Client: The target is a DUF1525 domain-containing protein from a Gammaproteobacteria bacterium: MSKVFRLVTVGVLLKLIAIESSASEYPELIEVFVNGSPPVIHHPSIEIHSYNVQNLGLTARTLSSQLSNLESVARRQATQRIEQDFESIKLALQAEIELHLLIDRYEIKTFPVSVVDEHLLIYGHIDIDSILTVWRQSSW

The starting nanobody, numbered sequentially, is: QVQLVESGGGLVQAGGSLRLSCAASGSISNIYYMGWYRQAPGKQRELVAAITSVGFIIYADSVKGRFTLSRDNAKNTVYLQMNSLKPEDTAVYYCNVVQVRSYWGQGTQVTVSS

Modelled complex:
């Protein structure tokens, strides 16, 4: 349900403006990047993803720390557990790499930041109302 | 130790919806991965959906667009919203949490009737 717009004087142009306003009421995708726990954001018409940048490298650091702090017998046992959970660990490492690549692709310089429709960077705003306000103003 | 509490399974008609939840408690720092696997009789356990510590969500191709994974960080709980369910979604669904080691729930049965 898009905004209601009153027609004033020009029929074809006003119809086109109303149609475009309805078609662009919400962005399709918002990606939120936070150095810490991101807020829980939901919107019925928008796909929203939230990323914790603080946890980049977490899997590698945790595994390395546990192995370096163990006596040799305990280290072999920890290695066996890592081998048993290999698929899940691989997926976690992949996700951390993909987040790093995403940050590079968007050329993000600082956090927090929200990226709208894969091209508009909004620094310092991670709540839905602020993001939408800036996004709507950017179409001028 | 990590304790997992699963809920939300049951019997539903095809086209229906269910919401699974898995709450993790205990020594829950540094969790790399939380998610759902499923296993139908005679088949291998397969990934359904998971979220990593950085917030990326991974879906199996067979459930994309129908299932939505979400997380409540304050409660250390993940939810699997399953919409447009099909008989082929019938399986035992297991919560999985990975820290240093993997922890598995006891499983919750999902049955989708035609």
């Amino acid at each position: 349900m898009s905004k209601v717009f009153r027609l004033v004087t020009v029929g074809v142009l006003l119809k086109l403006i109303a149609i475009e306003s309805s078609a662009s009421e919400y962005p399709e995708l918002i990606e939120v990047f936070v150095n810490g726990s991101p807020p829980v954001i939901h919107h019925p018409s928008i796909e929203i993803h939230s990323y914790n940048v603080q946890n980049l490298g977490l899997t590698a650091r945790t595994l390395s720390s546990q192995l370096s702090n163990l006596e040799s017998v305990a280290r072999r046992q920890a290695t066996q557990r890592i081998e048993q959970d290999f698929e899940s660990i691989k997926l976690a490492l992949q996700a951390e790499i993909e987040l790093h690549l995403l940050i590079d692709r968007y050329e993000i310089k600082t956090f927090p930041v929200s990226v709208v429709d894969e091209h508009l960077l909004i620094y310092g705003h991670i709540d839905i109302d602020s993001i939408l306000t800036v996004w709507r103003q950017s179409s001028w | 130790q990590v304790q997992l509490v699963e809920s939300g399974g049951g019997l539903v008609q095809a086209g229906g919806s269910l919401r699974l939840s898995c709450a993790a408690s205990g020594s829950i720092s540094n969790i790399y991965y939380m998610g759902w696997y499923r296993q139908a009789p005679g088949k291998q356990r397969e990934l359904v959906a998971a979220i990593t510590s950085v917030g990326f969500i991974i879906y199996a191709d067979s459930v994309k667009g129908r299932f939505t994974l979400s997380r409540d960080n304050a409660k250390n709980t993940v939810y699997l919203q399953m919409n447009s369910l099909k008989p082929e979604d019938t399986a035992v669904y297991y919560c999985n949490v990975v820290q240093v080691r993997s922890y598995w729930g006891q499983g919750t049965q999902v049955t989708v009737s035609s």

Consultant: The structures and binding effects are computed rather than measured, so they may be mistaken.

Client: The first step is Y33D/S53Q/F56S. Binder Y33 rests on target S88 and L91, S53 hydrogen-bonds through its backbone to target N55, and F56 covers target Y51, A95, E98 and L99. Does the variant gain or lose predicted affinity?

Consultant: It is predicted to lose a great deal. No reliable pose emerges. Removing two aromatic rings probably strips away nonpolar contact, though no single swap can be blamed.

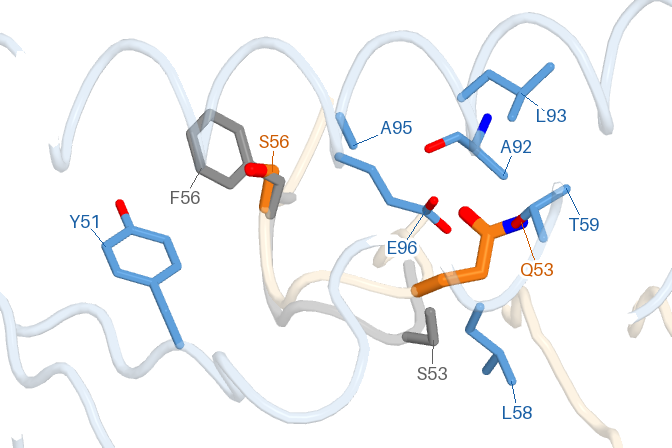
F56S and S53Q overlaid on the earlier pose near target Y51, L58 and A95, with old side chains gray, new ones orange and target residues blue. Dashes in these pictures mark polar contacts in a single prediction; the text counts only contacts that most of the models share.

Client: Binder Y32 touches target T59, T62 and L63, G55 grazes target S50 and Y51, and V98 meets target S88. Is Y32H/G55N/V98Q predicted to bind more strongly?

Consultant: No, it appears to bind far more weakly. Its placement is uncertain, so contacts cannot explain the loss.

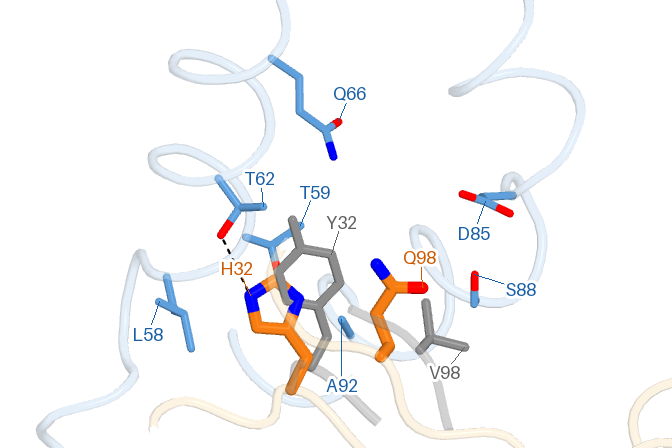
Y32H and V98Q with target T59, T62 and S88.

Client: Is Y32D alone, removing that ring from target T59, T62 and L63, likely to harm binding?

Consultant: No, likely neutral, and the starting design remains the baseline. The binder adopts a different pose, where D32 touches target G57 and forms a salt bridge with target R61. That charge pair may offset the lost packing.

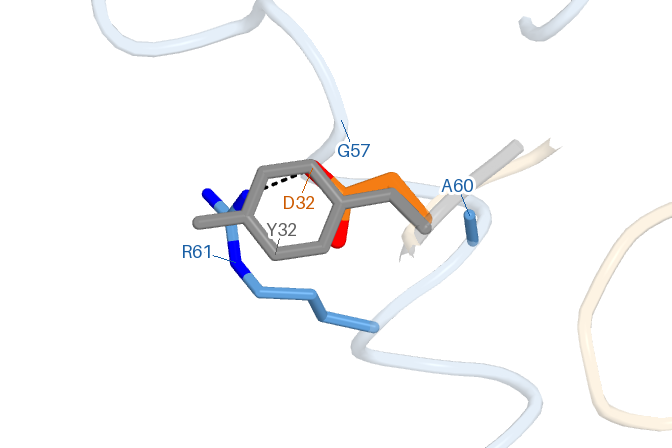
Y32D near target G57, A60 and R61, with the old binder overlaid on the new pose.

Client: Y32F/I58V changes the same tyrosine and shortens binder I58, which leans on target L91. Is this a worse binder than the baseline?

Consultant: No, it is predicted to bind better and becomes the baseline. F32 keeps the tyrosine's three partners, while V58 has no lasting contact. The patch may prefer a ring without a hydroxyl, but either swap could be responsible.

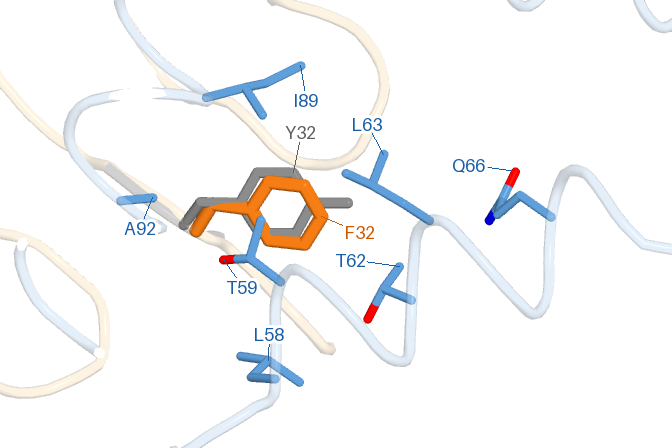
Y32F beside target T59, T62 and L63.

Client: Binder S53 bonds to target N55, and V100 lies against target L63 and Q66. What's the binding verdict on S53G/V100K?

Consultant: Unfavorable: much weaker predicted binding, with no dependable pose. Lysine may be costly beside a leucine, or glycine may loosen the loop; this step cannot separate them.

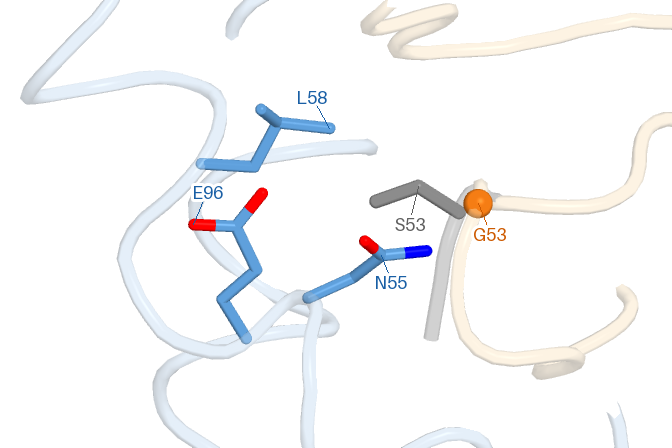
S53G overlaid on the earlier pose near target N55, L58 and E96.

Client: Binder F32 sits on target T59, T62 and L63. F32I: keep or toss, binding-wise?

Consultant: Keep; modelled binding improves, making this the baseline. I32 contacts target L58, T59 and A92, while binder V100 picks up target T62 and binder R101 reaches target R81. A compact, branched hydrophobic side chain seems to fit between these helices better than a ring.

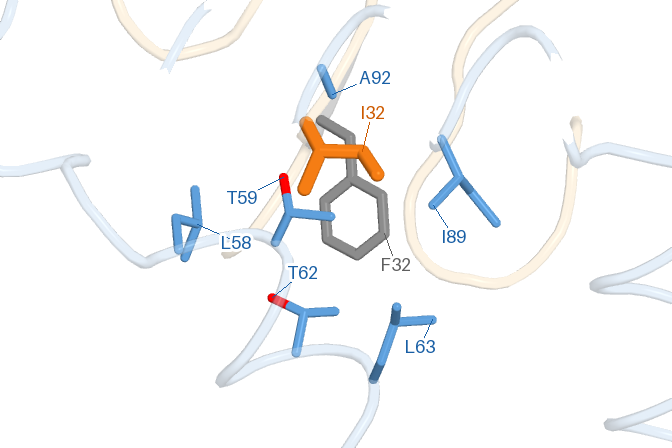
F32I among target L58, T59, T62 and A92.

Client: Next is Y33W/S53G/V58T. Binder Y33 touches target S88 and L91, S53 both touches and bonds to target N55, and V58 has no regular partner. Is affinity gained or lost?

Consultant: A large gain is predicted, and all three swaps carry forward. W33 retains both contacts and adds a hydrogen bond to target S88, G53 keeps the backbone bond, and T58 only brushes target L91. Binder I32 trades target A92 for T62, and binder V98 and V100 settle on target D85 and R81. Tryptophan's broad ring and NH donor plausibly help, though its share isn't isolated. Evidently S53G can be tolerated, despite its earlier showing with V100K.

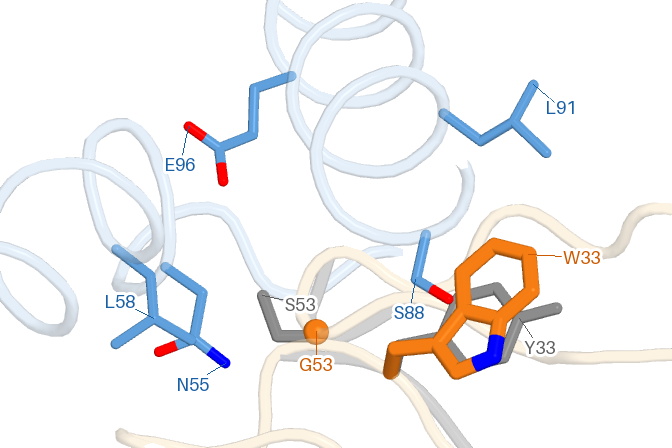
S53G and Y33W with target N55, S88 and L91.

Client: Binder I32 now meets target L58, T59 and T62, G53 bonds to target N55, and V98 touches target D85. Is I32L/G53A/V98N predicted to bind more strongly?

Consultant: No, it appears to bind more weakly. L32 exchanges target T62 for A92, A53 presses on target N55, and N98 hydrogen-bonds to target S88. Binder Y37 loses its own bond to that serine, so the new bond may merely displace an existing one.

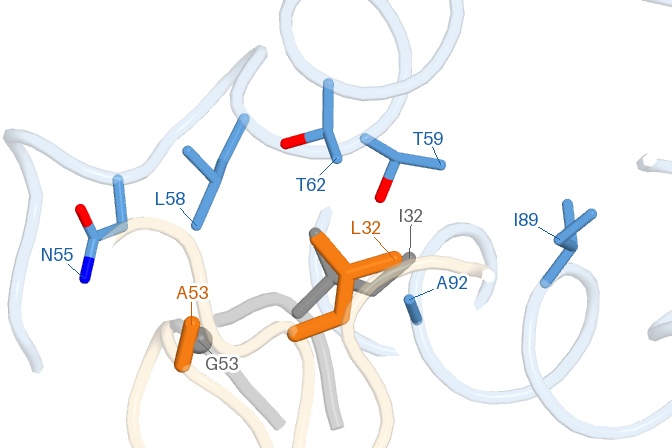
I32L and G53A near target N55, L58, T62 and A92.

Client: Binder N30 rests on target L58, and G53 offers target N55 only its backbone. Is N30K/G53V likely to be harmful?

Consultant: Yes, predicted binding falls sharply. K30 keeps its contact, and V53 adds packing against target N55 and L58. However, binder I32 leaves target T62, and binder N73 loses its bond to the backbone of target P38. Bulk at position 53 may nudge the binder out of place.

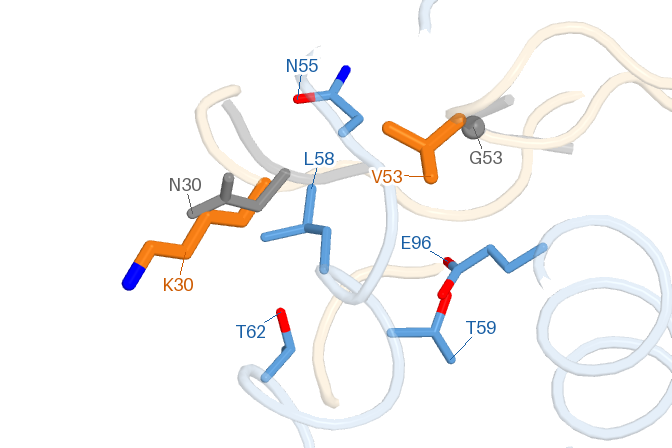
G53V and N30K beside target N55, L58 and T62.

Client: I32T changes only the isoleucine lying on target L58, T59 and T62. Is the binder worse than the baseline?

Consultant: Yes, it is expected to bind far worse. T32 keeps target L58 and T59 but misses T62. Threonine is also branched, but smaller and more polar, which suggests that nonpolar surface matters here in this pose.

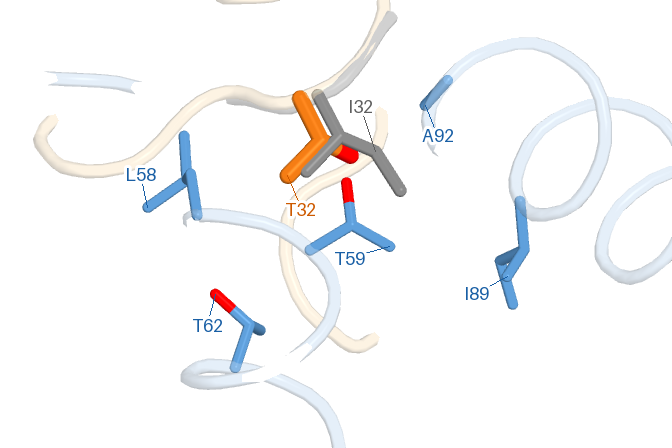
I32T with target L58, T59 and T62.

Client: Binder N30 touches target L58, I32 spans target L58, T59 and T62, and V100 meets target R81. What's the verdict on N30M/I32V/V100Q?

Consultant: Indifferent: no real change is predicted, so the baseline stays. V32 holds all three contacts, consistent with threonine's polarity being its problem. M30 additionally reaches target R61 and T62, and Q100 adds target T62 and a hydrogen bond to target S65. These extras bring no net benefit, perhaps because binder N73 again loses its bond.

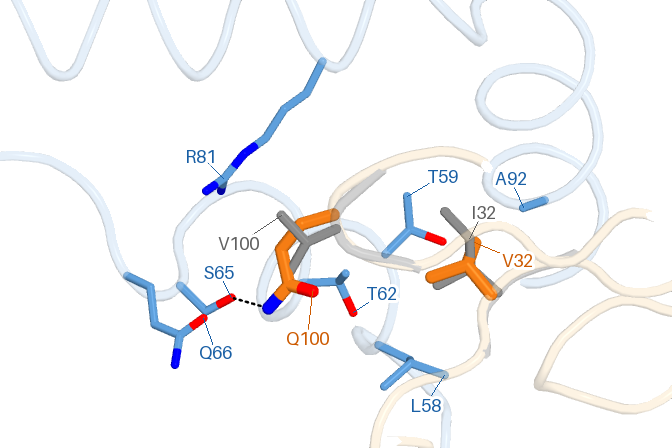
I32V and V100Q near target T59, T62, S65 and R81.

Client: Binder F56 covers target Y51, A95, E98 and L99, while R101 skims target D85. F56V/R101E: keep or toss?

Consultant: Either. Computed binding is about the same, and the baseline stands. V56 retains only target Y51 and A95, and E101 has no persistent contact. A smaller hydrophobic residue may suffice at 56, unless the swaps offset each other.

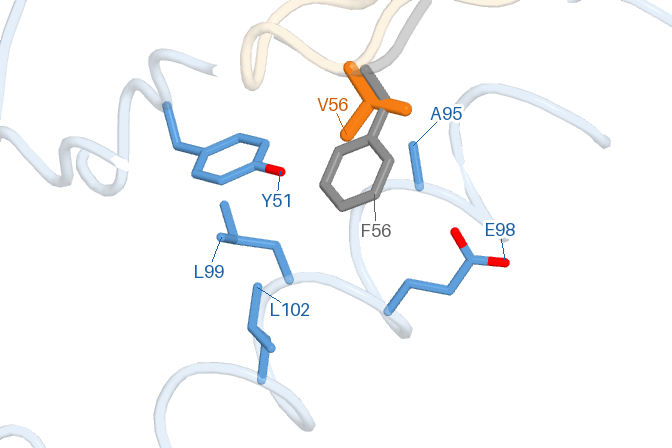
F56V beside target Y51, A95, E98 and L99.

Client: Binder I31 grazes target L58, and V98 lies against target D85. Does I31V/V98D gain or lose affinity?

Consultant: It loses heavily in the prediction. The pose changes, with D98 hydrogen-bonding to target N52 and N55, and V31 just reaching target A92. Repulsion between the new aspartate and target D85 could disfavor the earlier arrangement.

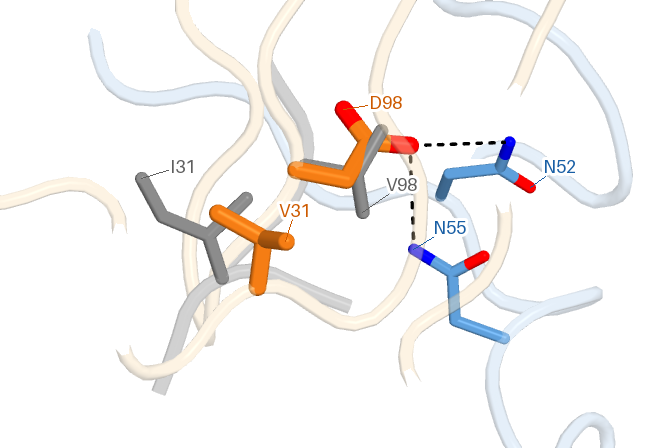
V98D and I31V with target N52 and N55, the old binder overlaid on the new pose.

Client: Binder W33 bonds to target S88 and rests on target L91, G53 bonds to target N55, and S102 to target D85. Is W33Y/G53A/S102A predicted to bind more strongly?

Consultant: No, it appears far weaker. Y33 keeps the packing without the hydrogen bond, A53 adds contact with target N55, and A102 hardly reaches target D85. Binder Y37 and N73 lose their bonds too. The thinner hydrogen-bond network is a plausible cause.

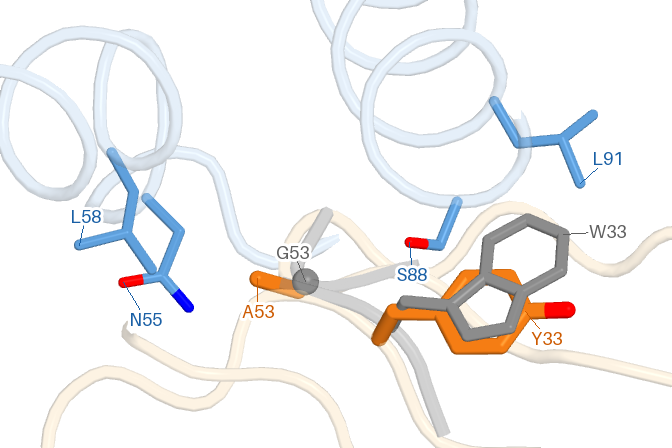
G53A and W33Y near target N55, S88 and L91.

Client: Binder I31 brushes target L58, I32 sits on target L58, T59 and T62, and F56 on target Y51, A95, E98 and L99. Is I31V/I32S/F56Y likely to harm binding?

Consultant: Yes, it is predicted to be harmful. V31 remains marginal, and Y56 keeps the ring's contacts while bonding to the backbone of target L99. S32 hydrogen-bonds to target T59 but gives up the packing, and binder N30 leaves target L58. The new polar bonds probably fail to repay the lost nonpolar contact.

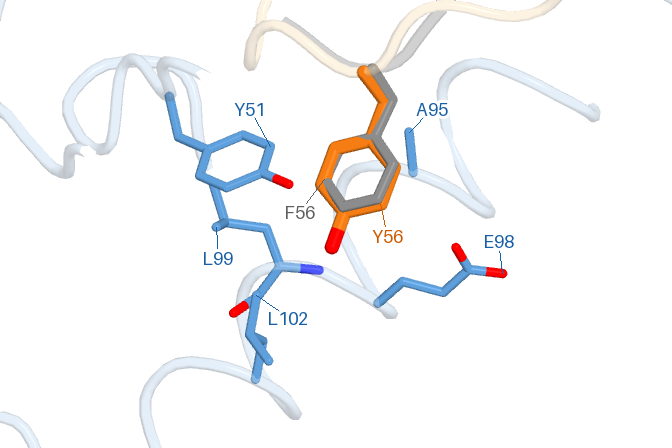
F56Y among target Y51, A95, E98 and L99.

Client: Which design comes out best overall?

Consultant: The one carrying Y32I/Y33W/S53G/I58T, predicted to bind far better than the start, with a confidently modelled interface: QVQLVESGGGLVQAGGSLRLSCAASGSISNIIWMGWYRQAPGKQRELVAAITGVGFITYADSVKGRFTLSRDNAKNTVYLQMNSLKPEDTAVYYCNVVQVRSYWGQGTQVTVSS

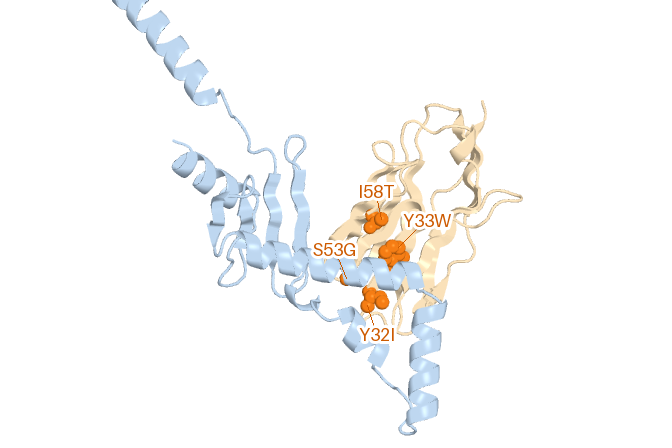
The whole final complex, target pale blue and binder pale orange, with side chains that differ from the start as orange spheres.

Client: What does this target want from a binder?

Consultant: In CDR1, the predictions favor a compact, branched hydrophobic residue at 32 against target L58, T59 and T62; single swaps support isoleucine over phenylalanine and threonine. On evidence from combined swaps, they also favor tryptophan at 33, against target S88 and L91, and glycine at 53, bonding to target N55.

In CDR2, binder T52, V54 and F56 cover the helix around target A95, and V54 pairs its backbone with that of target N52. Position 56 seems to accept either a ring or valine. In CDR3, binder V98 and V100 rest on target D85 and R81. Binder Y37, N73 and S102 supply hydrogen bonds to target S88, P38 and D85, respectively.

The predictions argue against small polar residues at 32 in this pose and, less directly, against bulk at 53, an acid at 98, lysine at 100, and trading established hydrogen bonds for extra contacts.